Biochemist: The target is UPF0235 protein VR64_06845, from Desulfobacterales: MFETQFTSDGVTFWVLVQPRASKKEIVGLHQDALKIKLTAPPVEGAANKQCIEVLADALERPKTTLTIIAGLTNRRKQVLVQARHGTMAAAEKEAVRQRLEYMAHPKK

The starting design is a 91-residue minibinder: MSQEEKQRIAARHLAAYERIIVARLARARREHGLSDAQVKEVRDRYDDPVLEHQQAFFQSGAPDAAEQLARGMAKVGSEAFFEKQLRKVLQ

Folding the sequences together gives this model.
């Protein structure tokens, strides 16, 4: 079951990163995480940067609103999405959750 | 420090940073006649420094982690840092 969590300041979710793939791709749900293929080498800084870039593009949000808050050296990473201004309103959290669900379940 | 407390602190600094940069870009747009592409280029130069400070904060177990974030975000939001990014775009 894909797990997103509302916090007081945003939305958190888990990703599973596969580095050194042939293309960048949000694959979909893998257990409780969003699986993402990256072309970056398995050097943590490069993979983390590309992970944020891919997610920001897909969520249509600025990269600065996304932060890896756990698993920086692990393929399983926790990502926080925050508001650009102040705290994230409940409607904004729900919009982020719905976008994440769409990304987790491609080909409906 | 709890994860919720860290998120609140990080959100506060991100909001303050955004207000500062929006104001500096508005002034520079008037004073230099910046195109939309130039404004975007200046903003893009902030992505890595901001992410670096935010991620370091969440990763830190140090008792002064919040102070380190405040210091880093203040430096990124400084006039000197902005002028450096703007100069690179205007050359």
């Amino acid at each position: 079951m894909f797990e997103t969590q509302f916090t007081s300041d945003g939305v958190t979710f888990w990703v599973l990163v596969q580095p050194r793939a042939s293309k960048k791709e949000i694959v979909g749900l893998h257990q409780d995480a969003l699986k993402i293929k990256l072309t970056a080498p398995p050097v943590e800084g490069a993979a983390n940067k590309q992970c944020i870039e891919v997610l920001a593009d897909a969520l249509e949000r600025p990269k600065t609103t996304l932060t890896i808050i756990a698993g920086l050296t692990n393929r399983r990473k926790q990502v926080l999405v925050q508001a650009r201004h102040g705290t994230m309103a409940a409607a904004e959290k729900e919009a982020v959750r719905q976008r994440l669900e769409y990304m987790a379940h491609p080909k409906k | 420090m709890s994860q919720e407390e860290k998120q609140r602190i990080a959100a506060r600094h991100l909001a303050a940073y955004e207000r500062i940069i929006v104001a500096r870009l508005a002034r520079a747009r008037r004073e230099h006649g910046l195109s939309d592409a130039q404004v975007k280029e200046v903003r893009d130069r902030y992505d890595d420094p901001v992410l670096e400070h935010q991620q370091a904060f969440f990763q830190s177990g140090a008792p002064d982690a919040a102070e380190q974030l405040a210091r880093g975000m203040a430096k990124v939001g400084s006039e000197a840092f902005f002028e450096k990014q703007l100069r690179k775009v205007l050359q």

Where does it sit?

Structural biologist: Every structure and effect on binding here comes from computation, not experiment. The binder's first helix lies against target Thr7, Asp9 and the stretch from Leu80 to His85. Its second helix runs from target Lys49 and Lys63, past Thr64, along the strand carrying Thr67 to Ile69, and reaches Leu72.

Biochemist: Call the best design so far the parent. Q59N shortens a second-helix glutamine that rests against target Leu72. Is the prediction a stronger binder, a weaker binder or no change?

Structural biologist: A stronger binder, so this mutant becomes the parent. Asn59 keeps the Leu72 contact and adds a hydrogen bond to the backbone of target Ile68, while binder Gln55 also settles against Ile68. The shorter side chain probably puts its amide at a better distance from the strand.

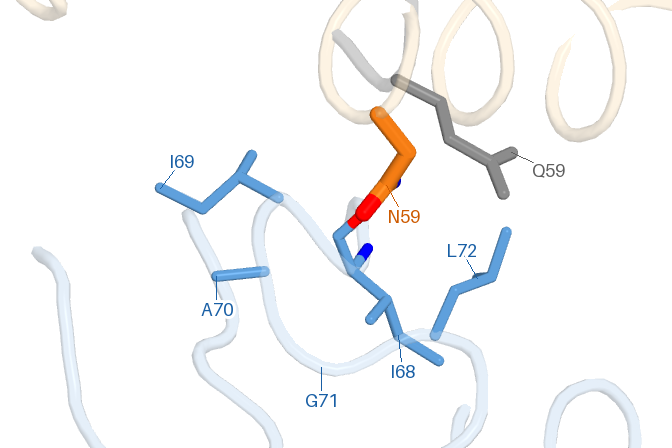
Q59N beside target Ile68 and Leu72, with the old side chain gray, the new one orange and target residues blue. Each close-up shows one of several predicted models, with close polar atoms joined by dashes; the text follows the consensus of the predictions, so the two can differ.

Biochemist: In the first helix, Glu18 leans on target Arg84. True or false: with E18M, predicted binding falls below the parent's.

Structural biologist: True, by a wide margin. Met18 still touches Arg84, but it is neutral. The likely loss is the attraction between a carboxylate and the positive arginine.

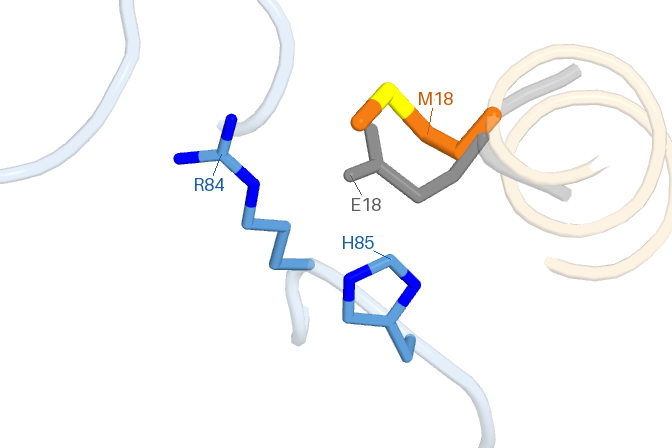
E18M with target Arg84 and His85.

Biochemist: Binder Gln55 touches target Thr67, Ile68 and Leu72, and hydrogen-bonds to the Ile68 backbone. If I order Q55S, should I expect better or worse binding?

Structural biologist: Worse; modelled binding drops. Ser55 only grazes those residues. Serine is polar too, but apparently too short to reach from the second helix to the strand.

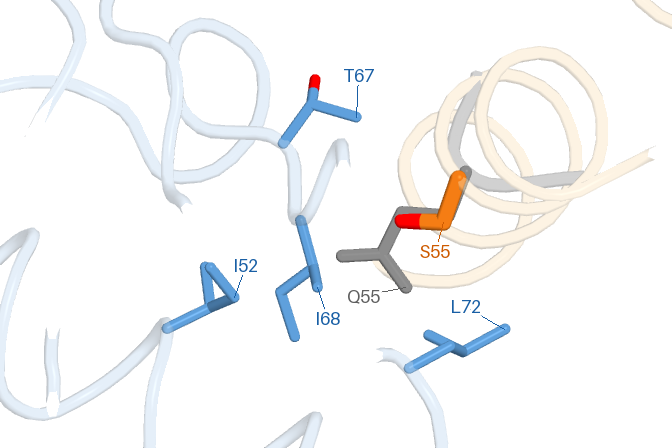
Q55S with target Thr67, Ile68 and Leu72.

Biochemist: N59I replaces the asparagine that bonds to target Ile68 and touches Leu72. Is binding preserved?

Structural biologist: No, it is predicted to be reduced. Ile59 still meets Leu72, but its side chain cannot hydrogen-bond, and binder Gln55 loses both its bond and its packing with Ile68. Extra hydrophobic surface seems a poor exchange for those polar links.

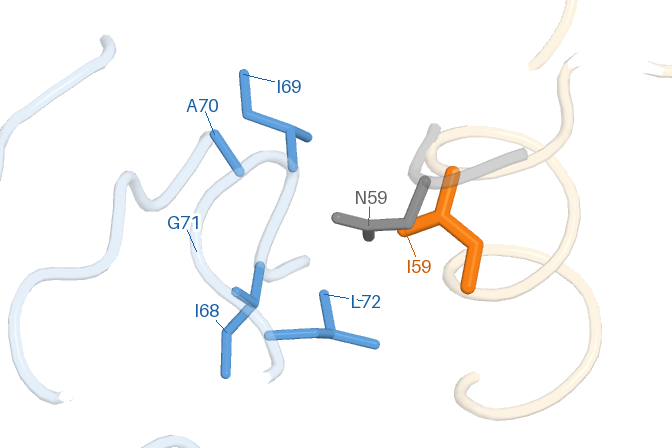
N59I beside the target segment from Ile68 to Leu72.

Biochemist: Leu14, in the first helix, sits against target Thr64. Which bin does L14Y go in: stronger, weaker or unchanged?

Structural biologist: Essentially unchanged in the prediction, so the parent keeps leucine. Tyr14 hydrogen-bonds to Thr64 and also reaches target Thr65, Gln82 and Arg84. Binder Gln54 gains bonds to Thr64 and Gln82, while binder Gln7 loses its backbone bond to Gln82. That loss, or the cost of burying polar groups, may offset the gains.

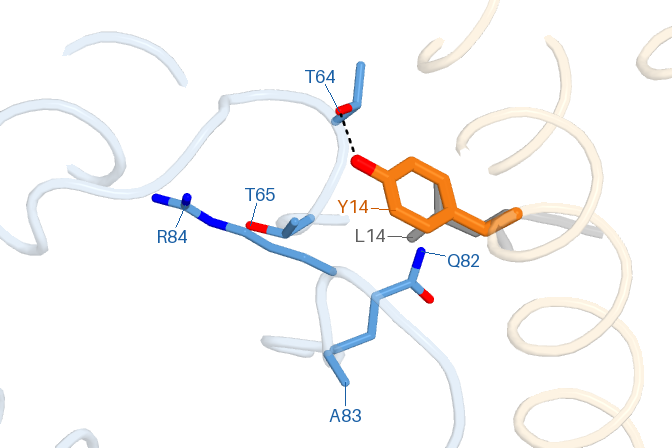
L14Y among target Thr64, Thr65, Gln82 and Arg84.

Biochemist: Back to binder Asn59, with its bond to target Ile68 and contact with Leu72. True or false: N59L is expected to bind less well than the parent.

Structural biologist: True. Like isoleucine, leucine keeps the Leu72 contact but gives up the backbone bond, and binder Gln55 again lets go of Ile68. Two differently branched side chains behave alike, which points to the missing amide.

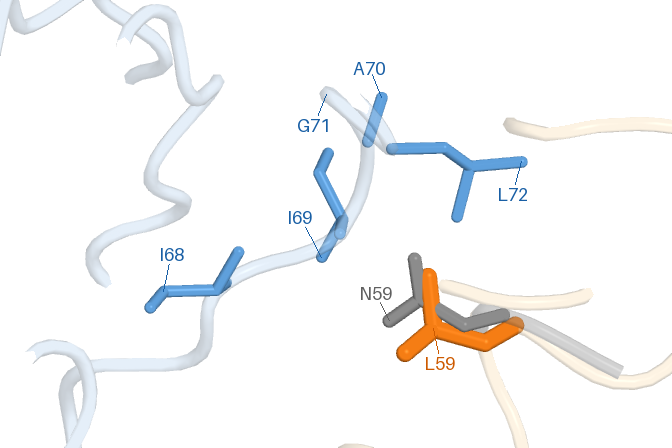
N59L with target Ile68, Ile69 and Leu72.

Biochemist: Glu4, early in the first helix, only brushes target Ser8 and Asp9. I'm weighing an order for E4Y. Better or worse?

Structural biologist: Predicted binding is worse. Tyr4 makes the same glancing contacts, so they don't explain the drop.

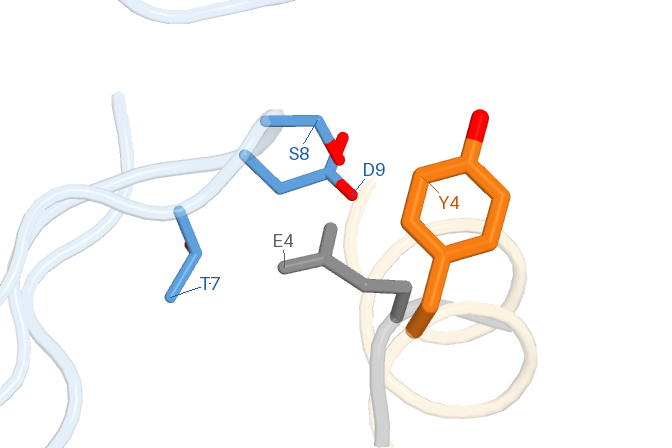
E4Y near target Thr7, Ser8 and Asp9.

Biochemist: Leu51, in the second helix, lies against target Ile52. Does binding hold up with L51F?

Structural biologist: No, computed binding weakens. Phe51 still meets Ile52, and binder Leu14 picks up target Gln82, but binder Gln55 comes away from target Thr67. The ring may be too bulky for the helix to sit as before.

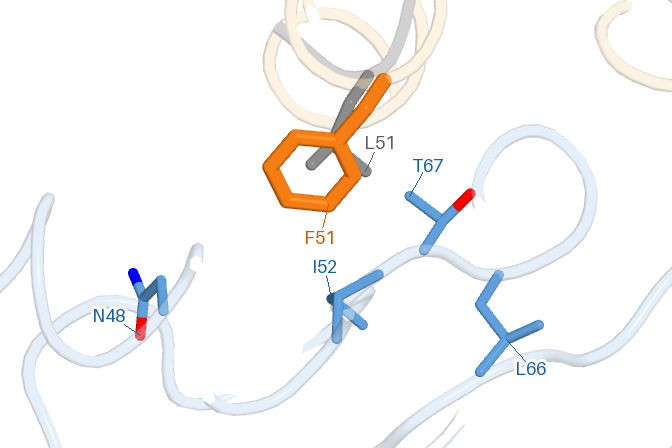
L51F with target Asn48, Ile52, Leu66 and Thr67.

Biochemist: Ala10, in the first helix, has only a faint contact with target Gln82. Would you class A10K as stronger, weaker or the same?

Structural biologist: It is predicted to be much weaker. The mutant cannot be placed reliably on the target, so I have no new contacts to describe. A long, charged side chain may not fit where the methyl group does.

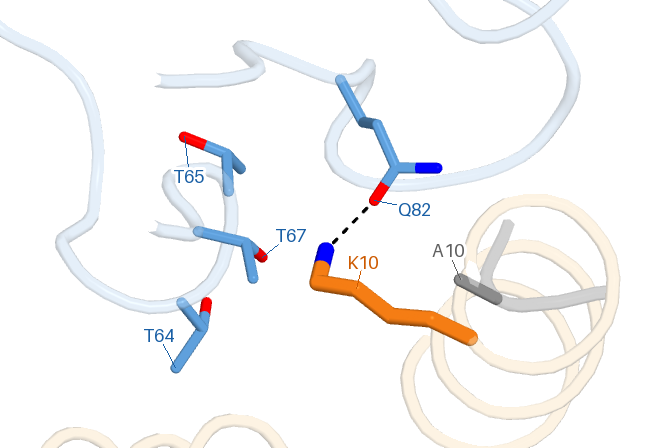
A10K with target Thr64, Thr65, Thr67 and Gln82.

Biochemist: Its neighbor Ala11 rests on target Asp9. True or false: A11L falls short of the parent.

Structural biologist: True, predicted binding is far poorer, and again no dependable binding arrangement emerges. My inference is that leucine crowds the Asp9 loop, and that this part of the first helix needs small side chains.

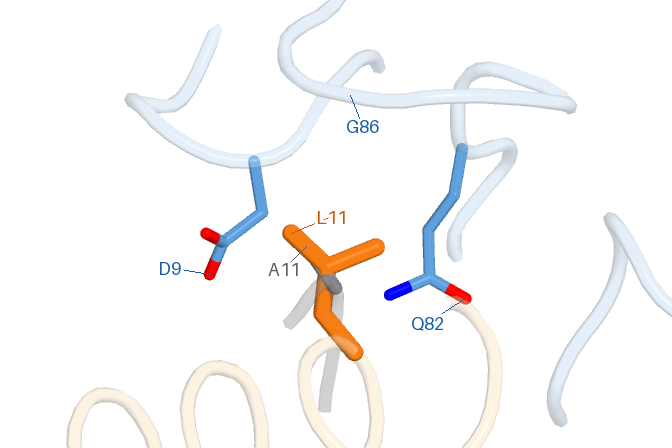
A11L with target Asp9, Gln82 and Gly86.

Biochemist: L51V shortens the binder leucine that touches target Ile52. Would I be ordering a better or a worse binder?

Structural biologist: Better; predicted binding improves, and L51V joins Q59N in the parent. Val51 contacts target Lys63 instead of Ile52. With phenylalanine below leucine and valine above it, a smaller hydrophobic group probably lets the helix seat more comfortably.

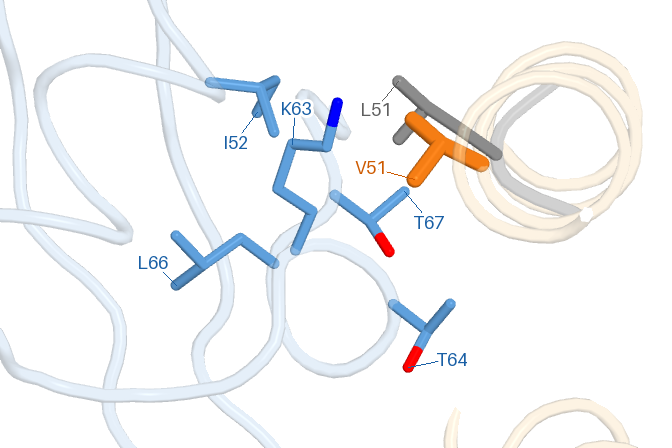
L51V among target Ile52, Lys63 and Thr64.

Biochemist: Ser78 is in a binder loop and makes no consistent contact with the target. Is binding preserved with S78T?

Structural biologist: Preserved and improved, in the prediction, so this substitution is carried forward too. Thr78 has no lasting target contact either. Elsewhere, binder Val51 gains contact with target Thr64, and binder Gln54 bonds to that residue's backbone. However, binder Gln55 loses its Thr67 contact and Ile68 bond, and binder Asp48 approaches the like-charged target Glu53. An indirect shift in seating is plausible, but these mixed changes don't settle the cause.

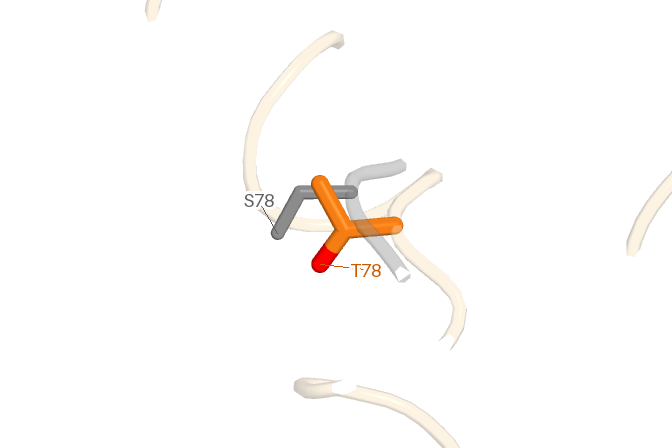
S78T, with no target residue near enough to be drawn.

Biochemist: In this parent, Asn59 bonds to the target's Ile68 backbone and touches Ile69 and Leu72. Where does N59E fall: stronger, weaker or no change?

Structural biologist: Weaker, as modelled. Glu59 keeps only Leu72. Binder Gln3 gains a bond to the target's Ile69 backbone and binder Glu18 meets target Arg84, but binder Gln7 and Phe58 lose packing against target Thr7 and Leu80, respectively. Glutamate has glutamine's length and no side-chain hydrogen to donate, so it probably suits this backbone poorly.

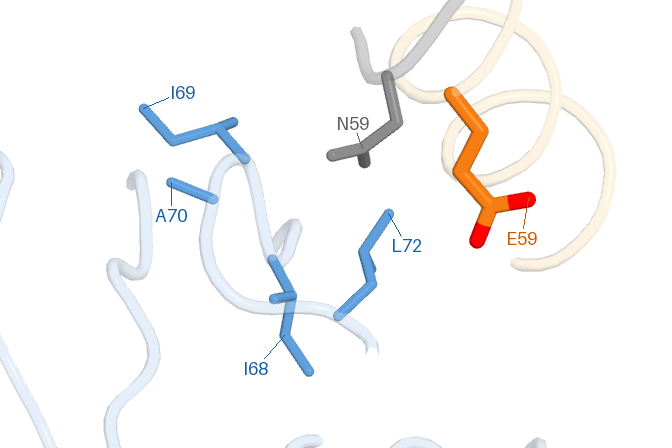
N59E with target Ile68, Ile69, Ala70 and Leu72.

Biochemist: Binder Gln55 now rests only on target Leu72. True or false: Q55S weakens binding in this parent.

Structural biologist: True, it is again predicted to bind less well. Ser55 scarcely reaches target Thr67, Ile68 or Leu72. Since this parent already lacks the Gln55 hydrogen bond, glutamine's reach seems valuable in itself.

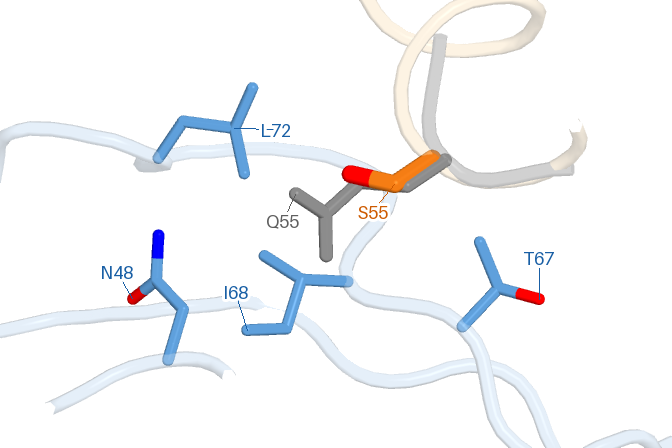
Q55S with target Asn48, Thr67, Ile68 and Leu72.

Biochemist: Asp48, in the second helix, forms salt bridges with target Lys49 and Lys63 but lies near Glu53. Suppose I order D48T: better or worse?

Structural biologist: Far worse, by prediction, and the mutant has no trustworthy placement on the target. Neutral threonine would relieve the repulsion from Glu53, but it cannot form the salt bridges, which probably matter much more.

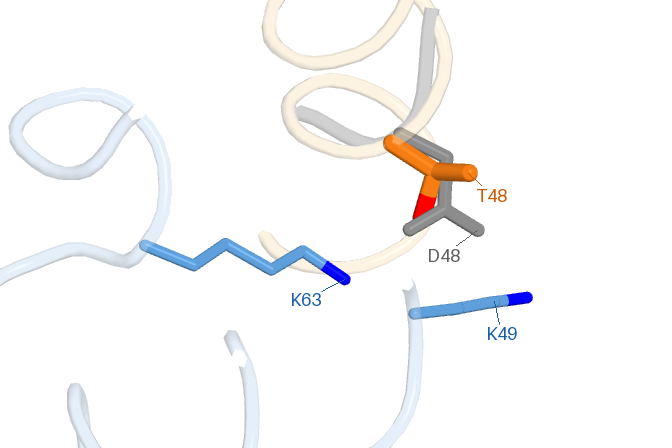
D48T laid onto the parent's pose, with target Lys49 and Lys63.

Biochemist: Binder Val51 sits against target Lys63 and Thr64. Is binding maintained when V51L restores the original leucine?

Structural biologist: No, computed binding falls sharply. Leu51 touches the same residues, and there are even gains, including a salt bridge from binder Asp47 to Lys63. But binder Leu14 loses contact with target Thr64 and Thr65. The larger side chain may tilt the binder and loosen its first helix, consistent with the earlier preference for less bulk here.

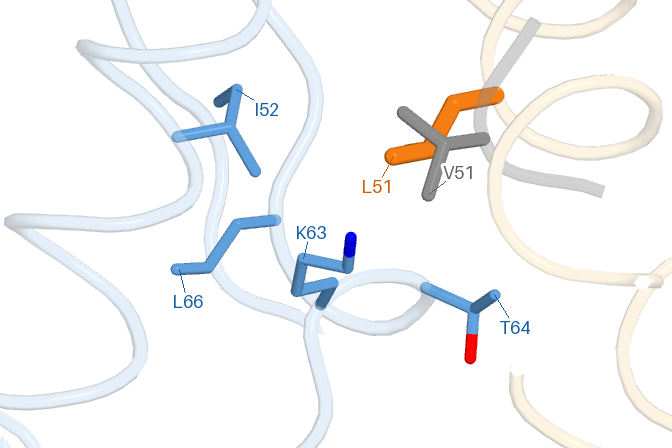
V51L with target Ile52, Lys63, Thr64 and Leu66.

Biochemist: Which design comes out best overall?

Structural biologist: The one carrying Q59N, L51V and S78T. It has a confidently modelled interface and is predicted to bind far better than the start. Its sequence is: MSQEEKQRIAARHLAAYERIIVARLARARREHGLSDAQVKEVRDRYDDPVVEHQQAFFNSGAPDAAEQLARGMAKVGTEAFFEKQLRKVLQ

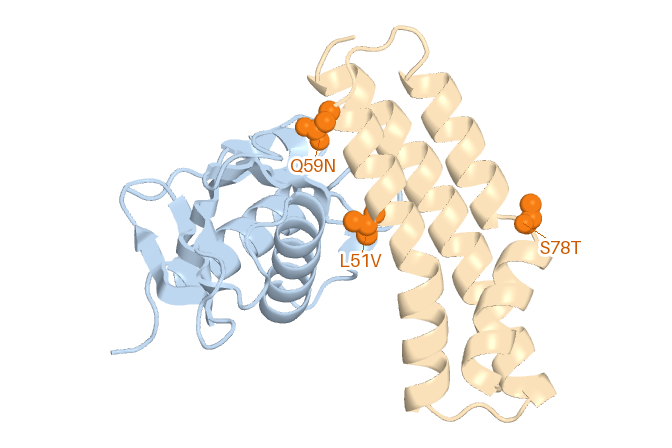
The whole final complex, with the target pale blue, the binder pale orange and the side chains changed by Q59N, L51V and S78T as orange spheres.

Biochemist: So what does this target want from a binder?

Structural biologist: Along the binder's second helix, the predictions favor a negative charge at 48 facing target Lys49 and Lys63, a compact valine at 51, glutamine's reach at 55, and asparagine at 59 to bond with the target's Ile68 backbone. Binder Phe58 covers target Thr67, Ile69 and Leu80, and binder Asp47, Val50 and Gln54 gather around target Thr64, though no substitution tests these four.

On the first helix, they favor small alanines at 10 and 11 and glutamate at 18, near target Arg84 and His85. Position 14 accepts leucine or tyrosine, and Gln7, also untested, hydrogen-bonds to target Thr7 and Gln82. Away from the interface, threonine is preferred to serine at 78.

They disfavor extra bulk at 10, 11 and 51, neutral replacements for the acids at 4, 18 and 48, serine at 55, and hydrophobic or acidic side chains at 59.